Side-chain swaps in a minibinder against an isochorismatase-like protein

The target, an isochorismatase-like domain-containing protein from Bacteroidales: MKTLLVIDIQKELTHRAGIHKPGIFFDTVNAAIRKFREAGNTIVFIQHNSKLLEPGTHAWEIDERIDRNFIDKSIQKQHGNAFTATDLRQYLSSCGTTEVLICGMVTHQCVKATATGSVRLGYATSLLKNGHTNFHEDAAGIISRTEAALLELGVKTVDLQDINC

The starting 69-residue minibinder: MRRLTPYEVDSIDEAVERAAREAGLSRSEAERAAEEAVRQLQAMLDNPDGDQAAIDRLLEELEDYGERQ

Predicted complex (target, then binder):
Amino acid sequence: MKTLLVIDIQKELTHRAGIHKPGIFFDTVNAAIRKFREAGNTIVFIQHNSKLLEPGTHAWEIDERIDRNFIDKSIQKQHGNAFTATDLRQYLSSCGTTEVLICGMVTHQCVKATATGSVRLGYATSLLKNGHTNFHEDAAGIISRTEAALLELGVKTVDLQDINC
Amino acid sequence: MRRLTPYEVDSIDEAVERAAREAGLSRSEAERAAEEAVRQLQAMLDNPDGDQAAIDRLLEELEDYGERQ
């Protein structure tokens, strides 16, 4: 069973100026969501909780540009790694998940931390090409270095057309 | 000029709270110190002459320090 993790696509972040290639980012994430849904594979939306992202506030909400269904699973986290102190591992076990595809924001923060945690837990872990983004003045460099660092841990970066659902 | 992300603010808060506990400060003292640290780091990012890479490394070090058991 394969699971798509959609990390922290929340209005506080998505309403900021300076998102790197936002059109491609949203289009790519939504295409992956559609592919996983059509295949009957699992999708999990992750929401970060913090002082700037208080649950129940407008800022905390998942951006409506994301093709989220009300029945899709959501998990709240308080750490960069979505597996830390959450039910995520337990939920993926209940689904029989062995493979994880990761997308969302921010490339070198929660996305990187969760991909690293996923590999350490023994999941076959991939990162979605053009499915993660950041706000750095050298955003392309951040993406390239993060993808390279994750590849050294065994995380492959995969294109939409290469997604095996 | 970029704003600190919610994750970066969390990392600063966790690092300062940990240091405050080790130093015996009260909860309210730790919260004030964290607010001040966030303001100072944001001011460093707002400085156009600042060393962005050094600030990024500092934020990463704060993340690691705050997460230690």

The site was made mostly of target loops, bearing Arg16, His48, Lys51, Leu52, Leu53, Gly80, Gln109 and His136, with Glu12, Leu13 and Cys110 contributed by helices. The binder met it mainly through its opening loop and first helix. Every structure and binding outcome here was computed, and none was measured in an assay. Each step changed the parent, meaning the best design so far.

Step 1 was D10E/Q52K. Binder Asp10, in the first helix, hydrogen-bonded to target His48, while Gln52, in the third, grazed target Glu137. The pair was predicted to be tolerated, with no real change, and the parent stayed. Glu10 kept the hydrogen bond, suggesting that either acid can reach His48. Lys52 still only brushed Glu137, despite their opposite charges.

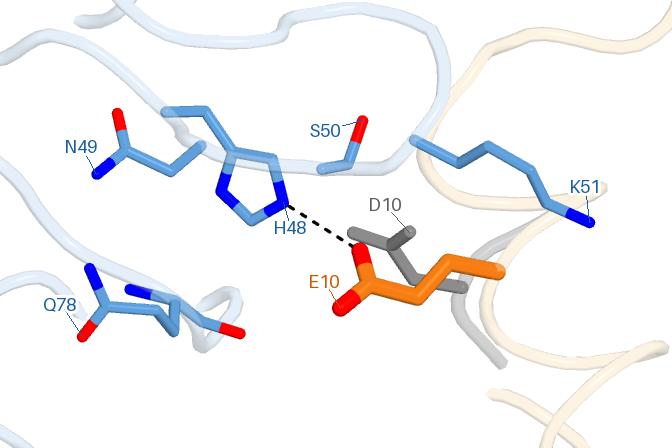
D10E near target His48, Ser50 and Lys51, with the old side chain gray, the new one orange and target residues blue. Dashes in these pictures mark polar contacts in a single prediction; only those that persist from model to model count as bonds in the text.

Step 2, Q52H/E60D, paired another swap of binder Gln52, beside target Glu137, with one at third-helix Glu60, which had no lasting target contact. Predicted binding was much stronger, and both swaps entered the parent. His52 hydrogen-bonded to Glu137, while Asp60 stayed out of contact. Further along that helix, binder Glu67 now lay against target Gly80 and bonded to its backbone. These bonds plausibly secured the helix, though neither swap was tested alone.

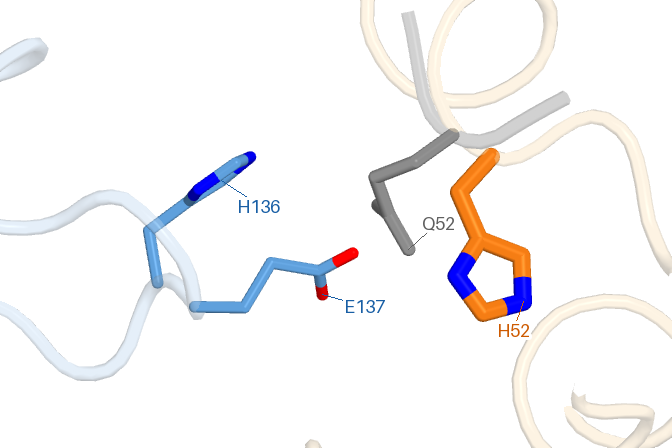
Q52H with target His136 and Glu137.

Step 3 made the single swap E63F in the third helix, where binder Glu63 skimmed target His108 and Gln109. This was predicted to be advantageous and was carried forward. Phe63 settled against target Gly80, Gln109 and Ala113, probably covering that surface better than a flexible, charged side chain could. Binder Tyr7 also left Gly80 and gained contact with target Leu13 and a hydrogen bond to target Asp8.

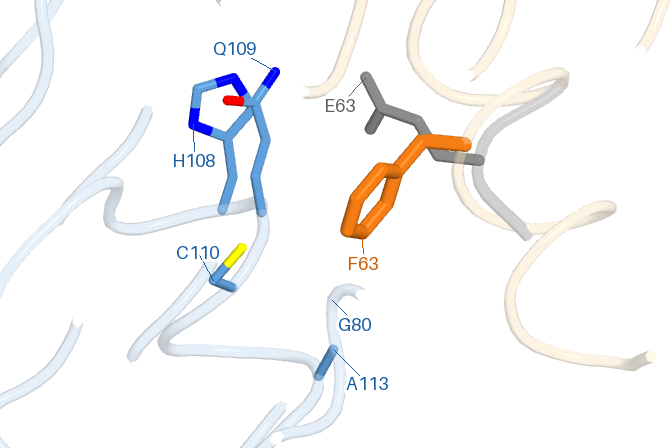
E63F among target Gly80, Gln109 and Ala113.

In step 4, E67R replaced binder Glu67, which hydrogen-bonded to the backbone of target Gly80 and Asn81 and touched Ala113. Predicted binding fell far below the parent's. Arg67 kept only the Ala113 contact and brought its positive charge near target Arg120. A carboxylate can accept hydrogen bonds from backbone NH groups and arginine cannot, so lost bonds and repulsion were both likely costs.

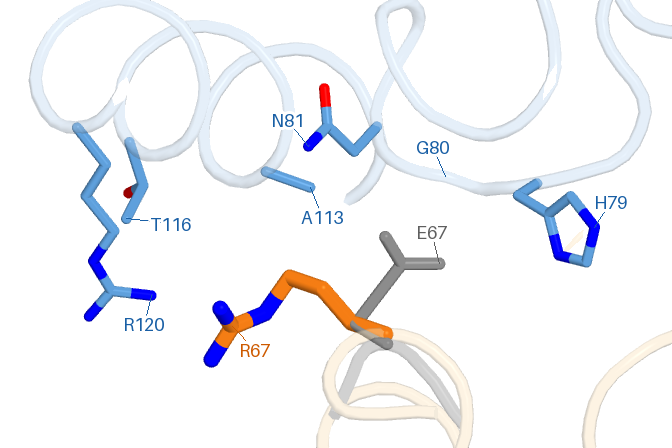
E67R near target Gly80, Asn81, Ala113 and Arg120.

Step 5 turned to the binder's opening loop with L4A/T5A. Leu4 bonded through its backbone to target Arg16, and Thr5 hydrogen-bonded to target Gln109. The pair was predicted to be severely damaging and was dropped. The variant could not be placed reliably on the target, so its contacts were unknown. Alanine lacks threonine's hydroxyl and might also have loosened the loop, but the two effects could not be separated.

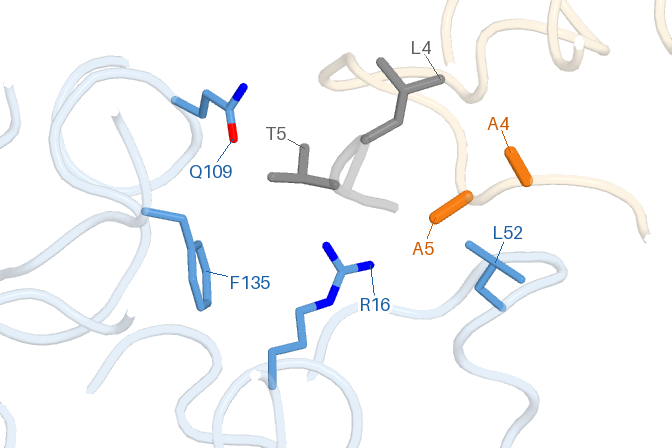
L4A/T5A laid onto the parent's pose, near target Arg16 and Gln109.

Step 6 tried E67K, again replacing the binder acid that held the backbone of target Gly80 and Asn81. Predicted binding was weaker, and the parent stayed. Lys67 touched only target Ala113. Like arginine, it could not accept the backbone bonds, but it showed no close approach to target Arg120, which may explain the smaller penalty.

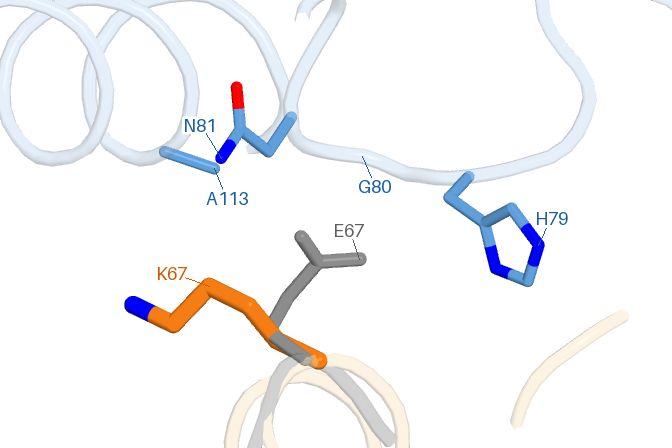
E67K near target Gly80, Asn81 and Ala113.

Step 7 was T5E/Y7K. Binder Thr5 bonded to target Gln109, while first-helix Tyr7 hydrogen-bonded to target Asp8 and nestled among Leu13, His48, Val106, Gln109 and Cys110. Together the swaps made predicted binding much weaker and were discarded. Glu5 traded its bond for contact with target Phe135, and Lys7 reached only His48. A slender, charged chain probably filled this partly hydrophobic pocket poorly, although the loop swap may have shared the blame.

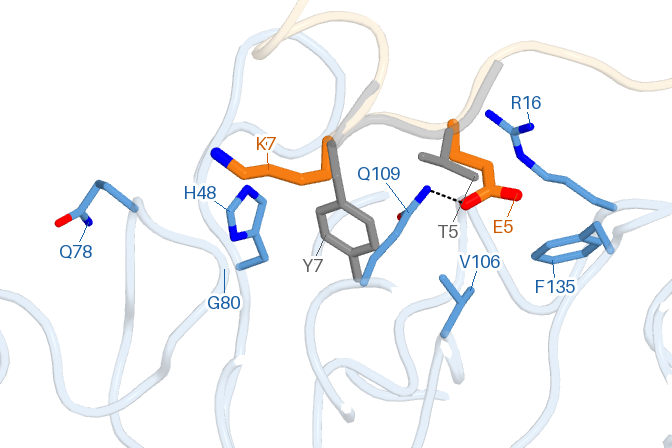
T5E/Y7K with target His48, Val106, Gln109 and Phe135.

In step 8, R2I/F63L changed binder Arg2, a loop residue brushing target Phe135 and His136, and Phe63, which covered target Gly80, Gln109 and Ala113. The combination was predicted to be highly damaging and was not kept. Ile2 made no lasting contact, Leu63 retained only Gln109, and binder Tyr7 lost its hold on target Asp8 and Leu13. Hydrophobicity alone seemed insufficient at position 63, though this pair did not isolate it.

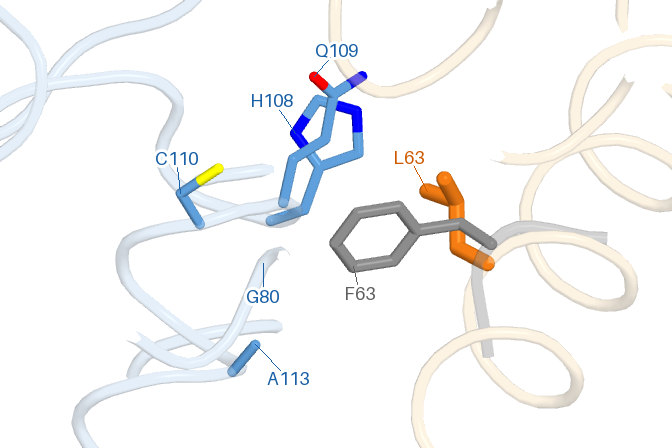
F63L near target Gly80, Gln109 and Ala113.

Step 9 combined R3D/T5E in the opening loop. Binder Arg3 formed a salt bridge with target Glu12 and, despite their like charges, lay against target Arg16 with a backbone bond to it. Thr5 bonded to target Gln109. The parent remained, as predicted binding was far weaker. Asp3 kept only the backbone bond, Glu5 again moved to target Phe135, and binder Glu8 lost its own bond to Gln109. Any relief of repulsion from Arg16 apparently failed to offset these losses.

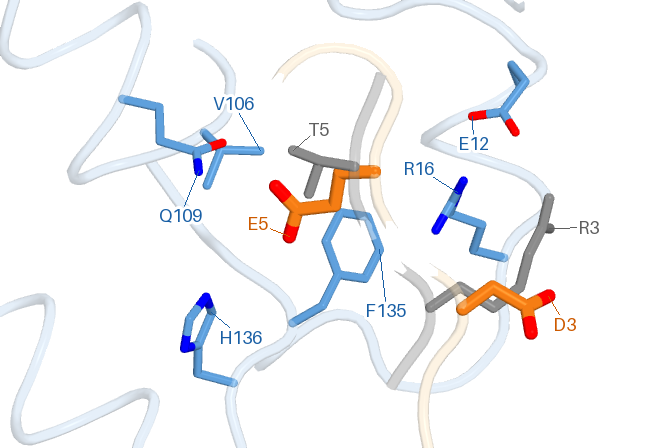
R3D/T5E with target Glu12, Arg16, Gln109 and Phe135.

Step 10, P6A, altered the first-helix proline that rested on target Leu13, Leu52 and Leu53. The swap was predicted to be very damaging and was left behind. The binder shifted its pose, Ala6 only grazed target Arg16 and Leu52, and binder Arg3 lost its bonds to target Glu12 and Arg16. Proline's compact, rigid ring probably both fitted the leucine patch and positioned the preceding loop.

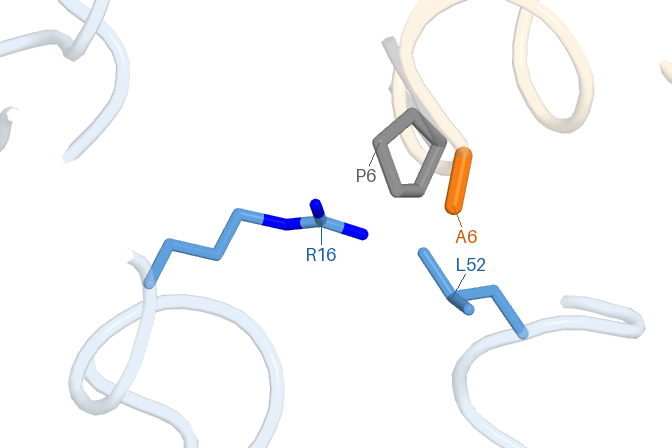
P6A near target Arg16 and Leu52, with the parent laid onto the new pose.

Step 11 introduced R2Y/E67V, replacing binder Arg2, at the edge of target Phe135 and His136, and Glu67, on the target's Gly80–Asn81 backbone. Predicted binding came out much weaker, so neither swap was kept. Tyr2 merely skimmed Phe135, Val67 touched only target Ala113, and binder His52 lost its bond to target Glu137. Valine's inability to make side-chain hydrogen bonds was a likely contributor.

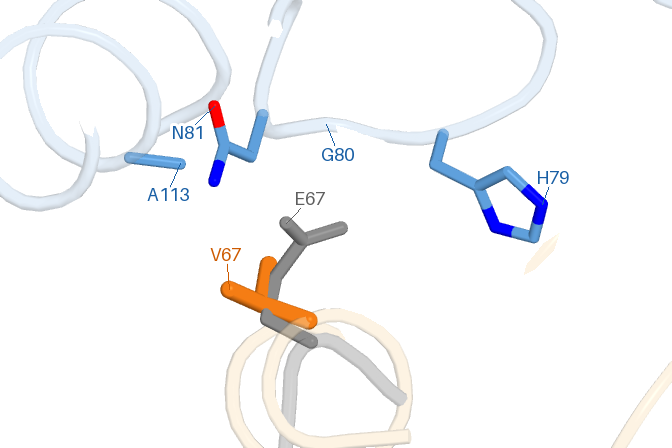
E67V near target Gly80, Asn81 and Ala113.

Step 12 was D13A/E67I. Binder Asp13, in the first helix, formed a salt bridge with target Lys51, and Glu67 bonded to target Gly80 and Asn81. This pair was predicted to be strongly damaging, leaving the parent in place. Ala13 fell out of contact, and Ile67 lay against target Gly80 and Ala113 without bonding. The bond from binder His52 to target Glu137 also disappeared. Nonpolar contact seemingly could not replace the combined polar losses.

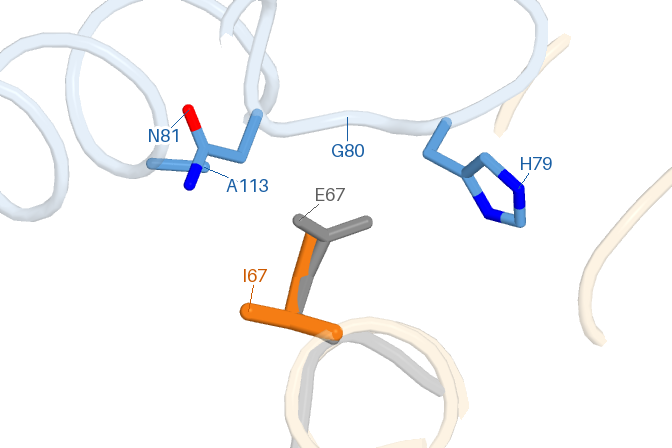
E67I near target Gly80, Asn81 and Ala113.

In step 13, F63H exchanged the binder ring lying across target Gly80, Gln109 and Ala113. Predicted binding was far weaker, and Phe63 stayed. His63 touched only Gln109. Its smaller, more polar ring covered less of the patch, as leucine had, suggesting that position 63 benefited from being both broad and nonpolar.

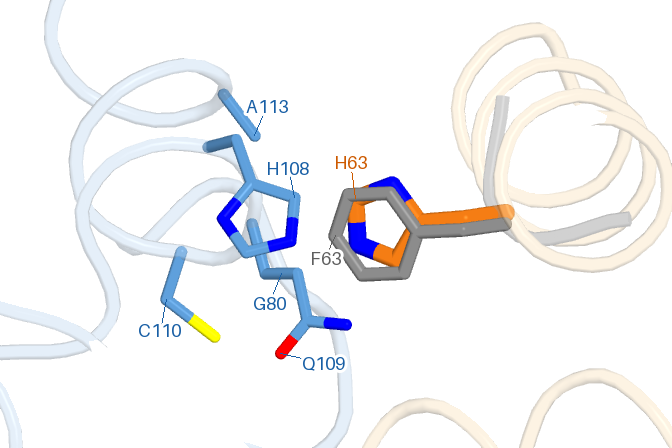
F63H among target Gly80, Gln109 and Ala113.

Step 14 applied P6Y to the binder's contact with target Leu13, Leu52 and Leu53. The swap was predicted to do substantial damage and was set aside. Tyr6 lost Leu52, kept the other leucines and reached target Glu12 and His48. These contacts did not readily explain the drop. Since alanine also fared badly, proline's particular shape and backbone constraint probably mattered more than bulk.

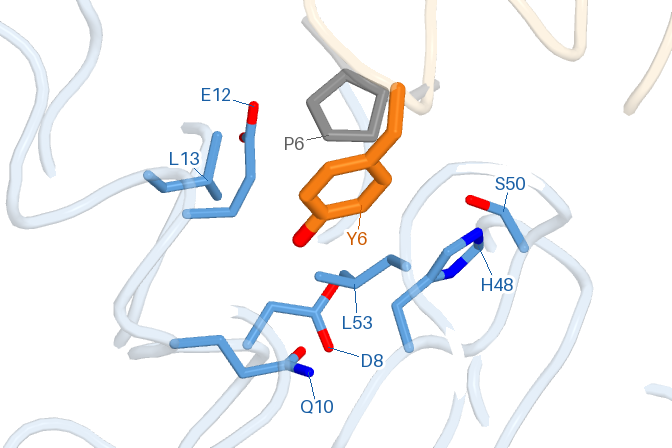
P6Y near target Glu12, Leu13, His48 and Leu53.

Step 15, R3E/E67D, changed binder Arg3, which engaged target Glu12 and Arg16, and Glu67, which contacted target Gly80, Asn81 and Ala113. Predicted binding was weaker, and the parent was retained. Glu3 kept its backbone bond to Arg16 but lost the salt bridge. Asp67 preserved the backbone bonds while falling short of Ala113. Retaining an acid there may have limited the harm, but either swap could have caused the decline.

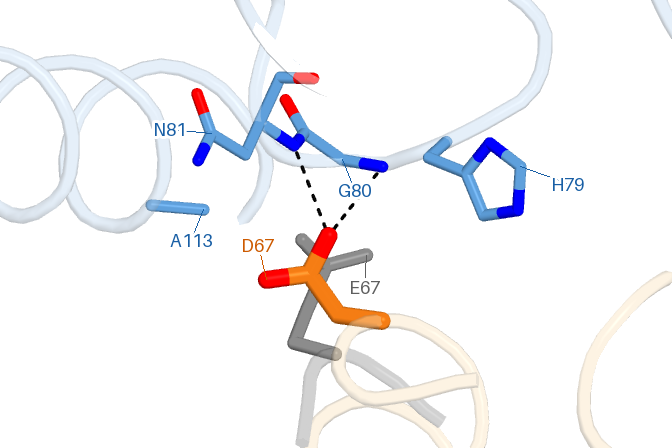
E67D near target Gly80, Asn81 and Ala113.

Step 16 was V9A/F63H. Binder Val9, in the first helix, leaned on target Leu52, and Phe63 spanned target Gly80, Gln109 and Ala113. With predicted binding much weaker, the pair was discarded. Ala9 lost contact, and His63 again touched only Gln109. Because F63H alone had carried a large penalty, the value of Val9 remained unclear.

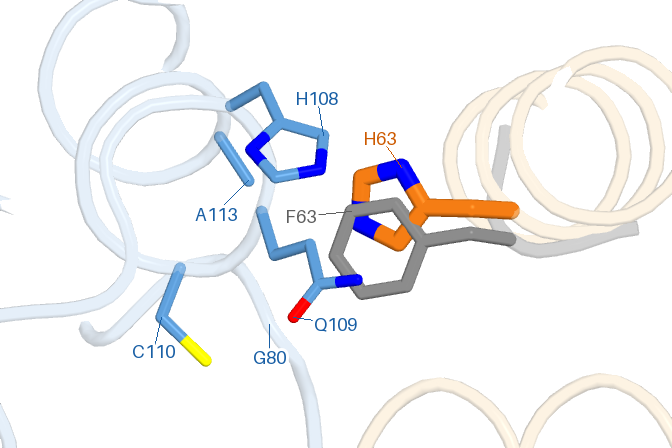
F63H, from the double swap, near target Gly80, Gln109 and Ala113.

The best design came from step 3 and carried Q52H/E60D/E63F. It had a confidently modelled interface and far stronger predicted binding than the start.

Its sequence: MRRLTPYEVDSIDEAVERAAREAGLSRSEAERAAEEAVRQLQAMLDNPDGDHAAIDRLLDELFDYGERQ

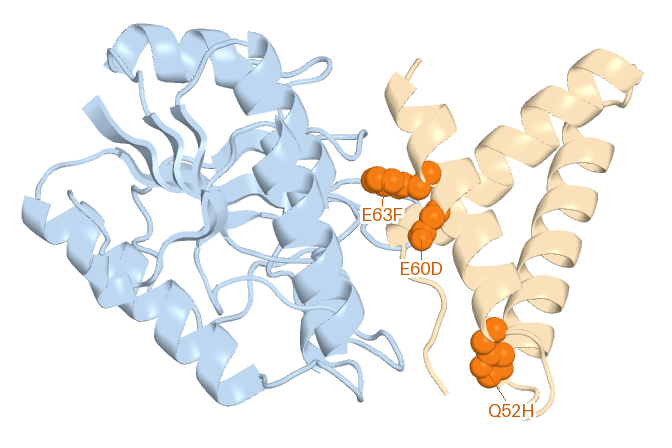
The final complex, with the target pale blue, the binder pale orange and the changed side chains as orange spheres.

For this target, the predictions favor a binder that engages through both its first and third helices. The clearest preferences, from single swaps, are proline at position 6 on the target's leucine patch, phenylalanine at 63 across target Gly80, Gln109 and Ala113, and glutamate at 67 on the target's Gly80–Asn81 backbone.

Paired swaps give less certain support to binder Tyr7 in the pocket by target Asp8, Arg3 opposite target Glu12, Thr5 at target Gln109, Asp13 at target Lys51 and His52 at target Glu137. Either acid appears to serve at binder position 10, facing target His48. The predictions argue against replacing binder Pro6, putting a smaller or polar side chain at 63, placing a positive or purely hydrophobic one at 67, or adding acids at 3 and 5 in the opening loop.